# A minibinder against a Bradyrhizobium HAD-IIIA family hydrolase

The starting design, a 63-residue minibinder, laid its third strand alongside a strand of a HAD-IIIA family hydrolase from Bradyrhizobium and rested its helix on the neighboring surface.

Target: MKPVVFFDRDGVLNEDHGYLFEPGKLQWIEGAREAVKTVNDAGYLAFVVTNQSGVARGFYAEPDVEVLHRGMSDELAKVGARIDAFEYCPHHPNAVVAQYRVACVCRKPGPGMLRMLLGRMPSMSREAF

Starting binder: GRWRLISYSTHDPQLSGIPGVKVALLEDDDGNQIIVVVPPNATDEEVEEAIERSIRIYERIFQ

A model of the two together, with the target as the first chain:
Amino acid sequence: MKPVVFFDRDGVLNEDHGYLFEPGKLQWIEGAREAVKTVNDAGYLAFVVTNQSGVARGFYAEPDVEVLHRGMSDELAKVGARIDAFEYCPHHPNAVVAQYRVACVCRKPGPGMLRMLLGRMPSMSREAF
Amino acid sequence: GRWRLISYSTHDPQLSGIPGVKVALLEDDDGNQIIVVVPPNATDEEVEEAIERSIRIYERIFQ
Repeated sequence: MKPVVFFDRDGVLNEDHGYLFEPGKLQWIEGAREAVKTVNDAGYLAFVVTNQSGVARGFYAEPDVEVLHRGMSDELAKVGARIDAFEYCPHHPNAVVAQYRVACVCRKPGPGMLRMLLGRMPSMSREAF
Repeated sequence: GRWRLISYSTHDPQLSGIPGVKVALLEDDDGNQIIVVVPPNATDEEVEEAIERSIRIYERIFQ
């Protein structure tokens, strides 16, 4: 199967100023669009995975997230880049909107998977790969 | 398959192209690879959550 790059959205692709949903307020992080194009050109799938607790808080709705994601795709296309799938989580345990008041329980990490994996590989060079 | 962390970096312009982000490369027992890119201020717990979610999505789509 093709390798996949999973990008977080806020703080990776766009500046994180909190509860972004309006396409006109989108600010790309420098280098982000070019990074997506590099992933595309390398033959990797590019996915975005993001938490959107603004939906849970009632600040915007799921259609607003989807409109923003379409706008991001339109902006990427201007540089010949694409996101192959967007995934978002609208839930939060403290949600004001009752239908979203769950801990996005799709899974809590089990026994600290990153710590276990790092323990099995006690020192890898952290230089660029 | 079973996934293992191959590398973890906070400076990998070749993999991410975005300065300062944290990048994890994982491979399963079948040689499938994923790369997970998170913000520079992500905590270890947030990185672990991003990795688990990415694996779950990958397996849902391709398994």

All structures and binding outcomes here were computed, and none came from an assay.

Binder Gln33, Ile35 and Val37 made backbone hydrogen bonds with target Val4, Phe6 and Asp8. From the helix, binder Ile57, Tyr58, Ile61 and Phe62 covered a hydrophobic patch around target Val4, Phe6 and Phe47, while binder Arg60 formed a salt bridge with target Glu87. Each mutant was built on the best design so far, called the parent, and compared with it.

## The paired strand and its flanks

One would have expected the first mutant, L15V, V37L and P40L, to bind far more weakly than the parent. Binder Leu37 kept valine's backbone bonds and its contact with target Phe7. Position 15 stayed off the target, and position 40 lost only a glancing touch on target Gly11. These small differences did not explain so large a drop.

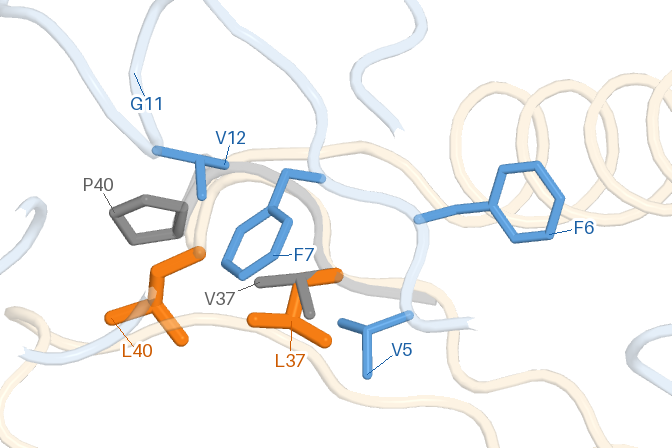
The V37L and P40L edits near target Phe6, Phe7, Gly11 and Val12, with old side chains gray, new ones orange and target residues blue. Throughout, dashed lines are the polar contacts of just the one model drawn; the discussion ignores those that don't recur across predictions.

With I18M, N32L and V37I on the binder, predicted binding was far below the parent's. Binder Ile37 added target Val5 and Val12, and binder Leu32 settled against target Met1. However, binder Met18 held only target Ala35, where isoleucine had also reached Val12 and Ala32, and the pose shifted. The loop may have lost its fit, though no edit was tested alone.

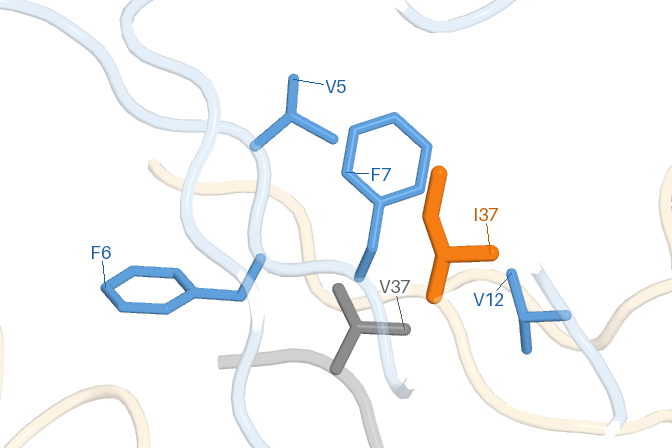
The V37I edit beside target Val5, Phe6, Phe7 and Val12.

Introducing W3Y and F62Y sharply lowered predicted affinity, leaving no reliable pose. Binder Trp3 had made no lasting target contact, whereas binder Phe62 had sat among target Met1, Val4, Leu45 and Phe47. Tyrosine's hydroxyl could have been costly to bury there, but replacing Trp3 might also have disturbed the binder's fold.

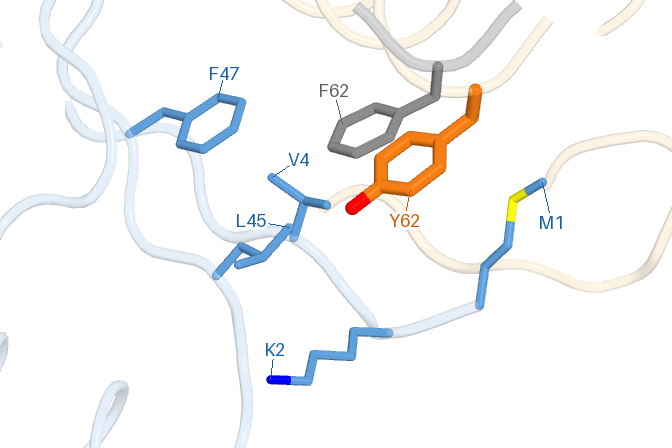
The F62Y edit with target Met1, Val4, Leu45 and Phe47.

Carrying E48W and Q63N, the binder was probably no different in strength from the parent. Binder Glu48 had touched target Leu114; in a shifted pose, the tryptophan lay against target Leu117, Arg120 and Met121 instead. Position 63 remained uninvolved. The large ring apparently exchanged one surface for another without net benefit.

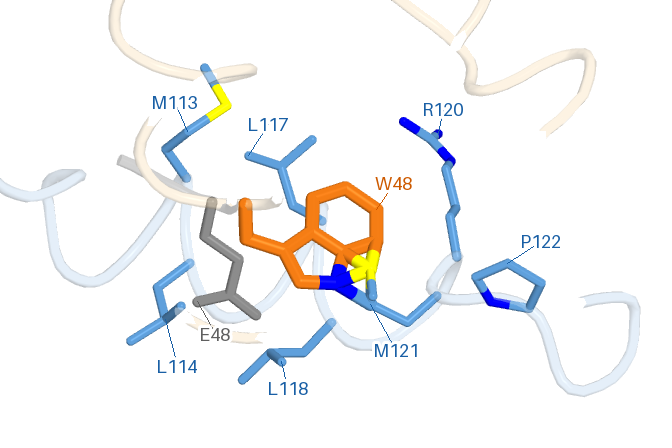
The E48W edit near target Leu114, Leu117, Arg120 and Met121.

The calculations estimated that V37F with E48M diminished binding. Binder Phe37 kept the backbone bonds and added target Val5 and Val12, binder Met48 still touched target Leu114, and the pose moved. All three mutants that enlarged Val37 had fared worse, suggesting limited room there, although each carried other edits.

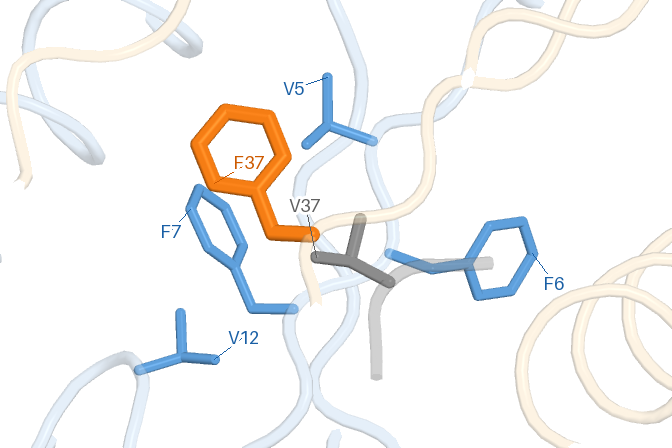
The V37F edit beside target Val5, Phe6, Phe7 and Val12.

## The helix face and the outer contacts

With G17A and A50K, affinity was predicted to increase. The new methyl group at binder position 17 firmed up a faint contact with target Gly31. Binder Ala50 had not engaged the target, but lysine reached Asp8 and Val49, forming a salt bridge with the first and a hydrogen bond to the backbone of the second. Binder Arg53 also gained a bond to the backbone of target Thr50.

A long, positive side chain plausibly suited this pairing of a carboxylate and a backbone carbonyl, though the two edits were not separated. Both were carried forward in the new parent.

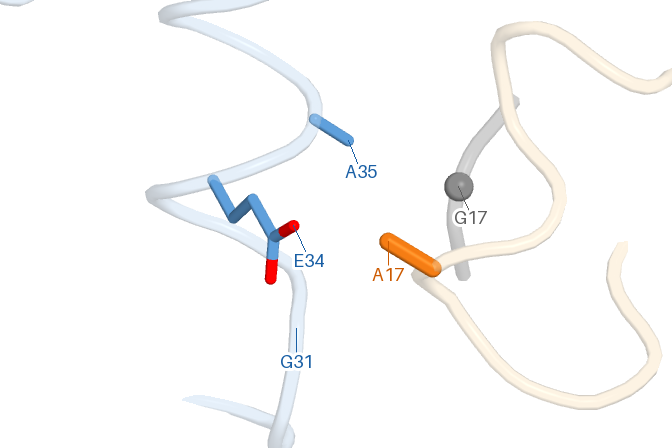
The G17A edit with target Gly31, Glu34 and Ala35.

One would have expected the Y8V, P40L and R56E mutant to bind about as tightly as this parent. Binder Val8 lost tyrosine's contact with target Leu118, and Leu40 again made no lasting contact. Binder Arg56 had bonded to the backbone of target Val105, Cys106 and Lys108, whereas glutamate, unable to donate such bonds, merely grazed Arg107 and Pro109. The pose shifted and other contacts fell away, so the contacts did not explain the unchanged outcome.

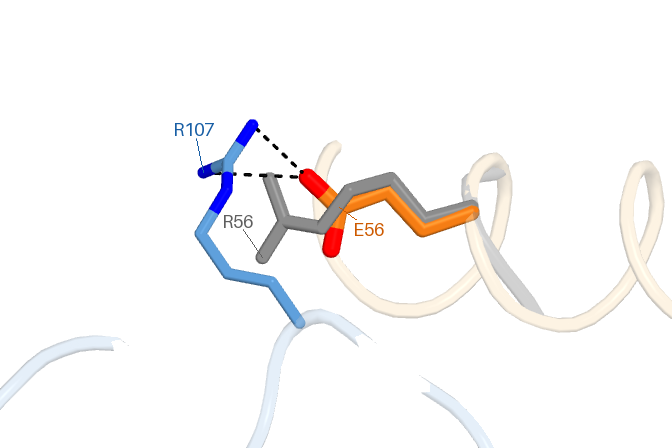
The R56E edit near target Arg107, with the old binder laid onto the new pose.

For N32I and E52W, predicted binding was flat against the parent. Binder Ile32 made fuller contact with target Met1 than asparagine had. Binder Trp52 kept glutamate's contacts with target Lys108 and Pro109 and added Leu114, while binder Phe62 lost target Val4. Extra hydrophobic surface at these sites seemed to bring little.

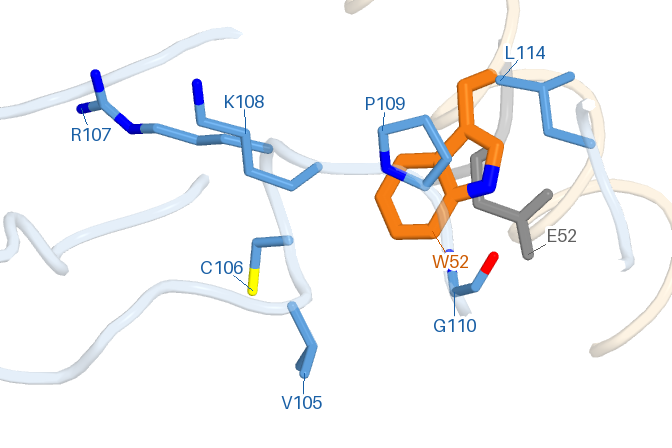
The E52W edit with target Lys108, Pro109 and Leu114.

Introducing Y8A, Q14L and I61R raised predicted affinity. Binder position 8 gave up target Leu118, but as alanine it made a backbone hydrogen bond with target Ser125 and touched Phe129, which binder Val47 now met too. The small side chain may have let the target's tail approach. Binder Leu14 nestled against target Val39 and Tyr44, where glutamine had only brushed Thr38 and Tyr44.

Binder Arg61 kept isoleucine's contact with target Phe47 and added a salt bridge to Glu87. Arginine's hydrocarbon stem and charged tip suit such a border between nonpolar and acidic surface. Any of the three edits could have contributed, and all passed into the new parent.

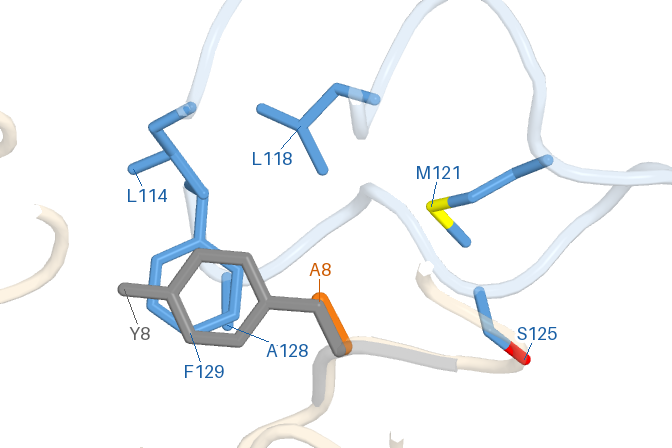
The Y8A edit near target Leu118, Ser125 and Phe129.

Carrying R4K, K50R and Y58R, the binder was probably far weaker than the parent, and no dependable pose emerged. Binder Arg4 had hardly reached target Leu117 and Arg120, but Lys50 had bridged to target Asp8, and Tyr58 had covered target Val4 and Phe6. Placing a charge on that hydrophobic patch was a likely cause, although the bulkier arginine at position 50 might also have fitted poorly.

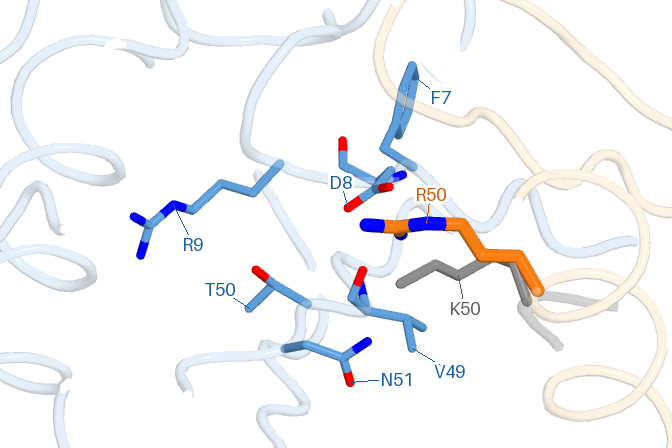
The K50R edit near target Asp8 and Val49, with the mutant laid onto the earlier design's pose.

## The target's tail and the interface rim

The calculations estimated that T10W with I34F weakened binding. Binder Trp10 kept threonine's contact with target Ala128 and added Glu127, including a hydrogen bond to its backbone. Binder Phe34 touched target Val4 as well as Phe6. Yet binder Gln33 lost its backbone bond to target Val4, and binder Leu5 left target Met121. Added bulk may have loosened the end of the strand pairing.

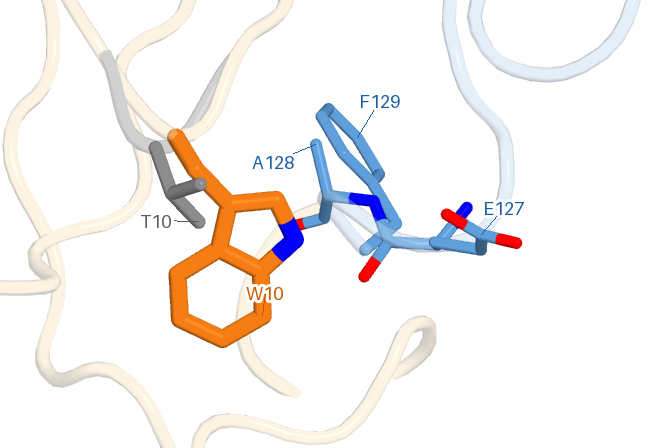
The T10W edit with target Glu127, Ala128 and Phe129.

With G1R, I6V and R53Q, affinity was predicted to stay put. Binder positions 1 and 6 contributed little contact before or after. Binder Gln53 retained target Val49 and the hydrogen bond to Asn51, but lost arginine's reach to Thr50, Cys89 and Cys106. Those farther contacts appeared dispensable.

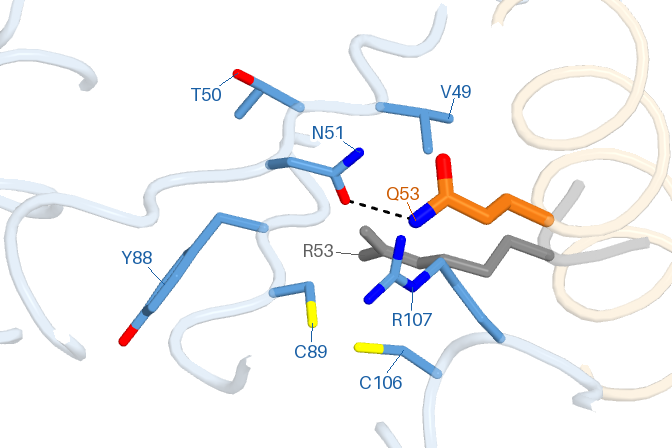
The R53Q edit near target Val49, Thr50, Asn51, Cys89 and Cys106.

One would have expected the A8I, D44E and I55M mutant to bind much like the parent. Binder Ile8 touched target Ala128, giving up Phe129 and the Ser125 bond. Binder Glu44 and Met55 strengthened marginal contacts with target Phe129 and Met113, respectively. Either these gains compensated or alanine's contacts had not been essential.

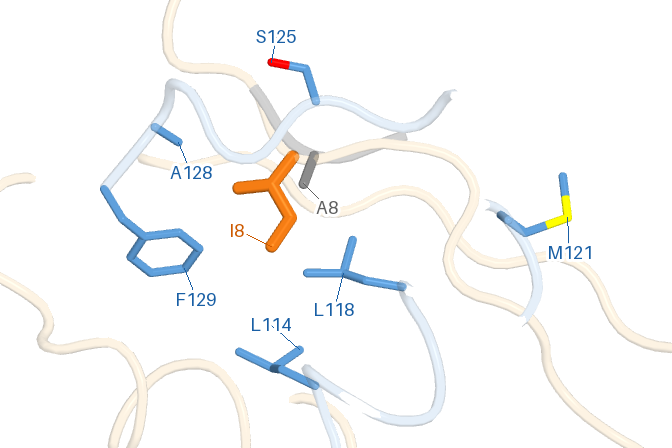
The A8I edit with target Ser125, Ala128 and Phe129.

For V47M and F62M, predicted binding was level with the parent's. Binder Met47 lost valine's contacts with target Leu114 and Phe129. Binder Met62 kept target Met1 and Leu45 but let go of Val4 and Phe47. Beside the earlier tyrosine mutant, this suggested that nonpolar character mattered more at position 62 than a ring did.

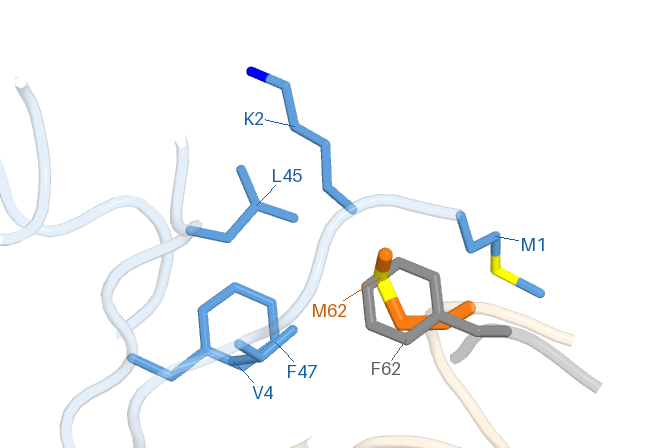
The F62M edit with target Met1, Val4, Leu45 and Phe47.

Introducing P19R and E49G left predicted affinity about the same. Binder position 19 lost a faint touch on target Glu30. Glycine at binder position 49 gave up target Arg107, and binder Glu52 lost its hold on target Pro109, Gly110 and Met113, while binder Leu14 gained target Thr38. This stretch of the rim seemed to bear little load.

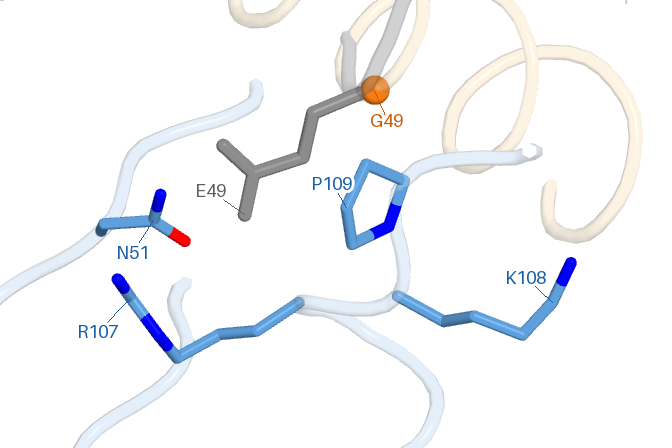
The E49G edit near target Arg107, Lys108 and Pro109.

Carrying A17L and P19K, the binder was probably as strong as the parent. Binder Leu17 met the same target residues as alanine, Gly31, Glu34 and Ala35, and binder Lys19 found no steady partner. A methyl group apparently sufficed at position 17.

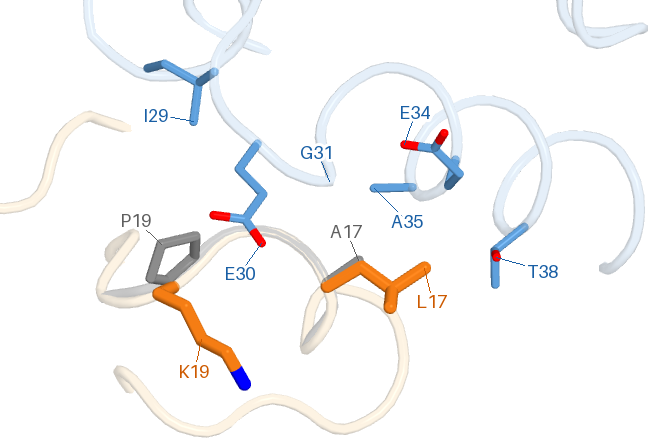
The A17L and P19K edits near target Glu30, Gly31, Glu34 and Ala35.

## The whole interface

The best design overall carried Y8A, Q14L, G17A, A50K and I61R. It was predicted to bind far better than the starting design, with a confidently modelled interface.

Final binder: GRWRLISASTHDPLLSAIPGVKVALLEDDDGNQIIVVVPPNATDEEVEEKIERSIRIYERRFQ

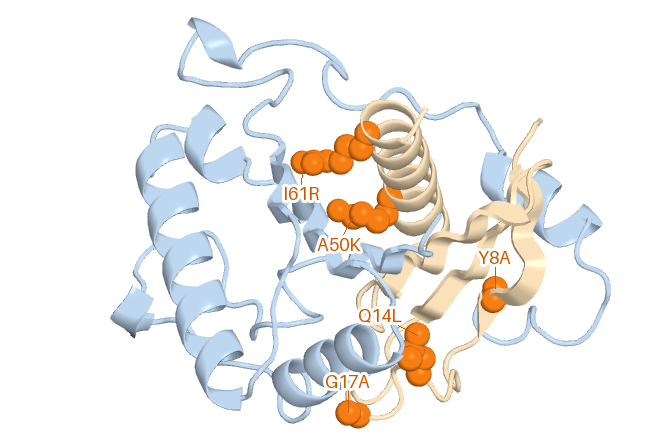
The final complex, with the target pale blue, the binder pale orange and side chains that differ from the start shown as orange spheres.

The predictions favored a binder that paired its backbone at positions 33, 35 and 37 with target Val4, Phe6 and Asp8, keeping compact hydrophobic side chains at Ile34 and Val37. They favored covering the target's Val4, Phe6 and Phe47 patch with binder Ile57, Tyr58 and a nonpolar residue at 62. Around that patch, they favored long, positive side chains: binder Lys50 for target Asp8, and binder Arg60 and Arg61 for target Glu87. Binder Leu14, Ala17 and Ile18 supplied nonpolar contacts farther out, and Ala8 met the target's tail, though isoleucine was tolerated there.

Since every mutant combined edits, the cautions remained inferences. The predictions argued against extra bulk along the paired strand, a charge at binder position 58 and a hydroxyl at 62, and they gave no reward for large rings at 48 or 52.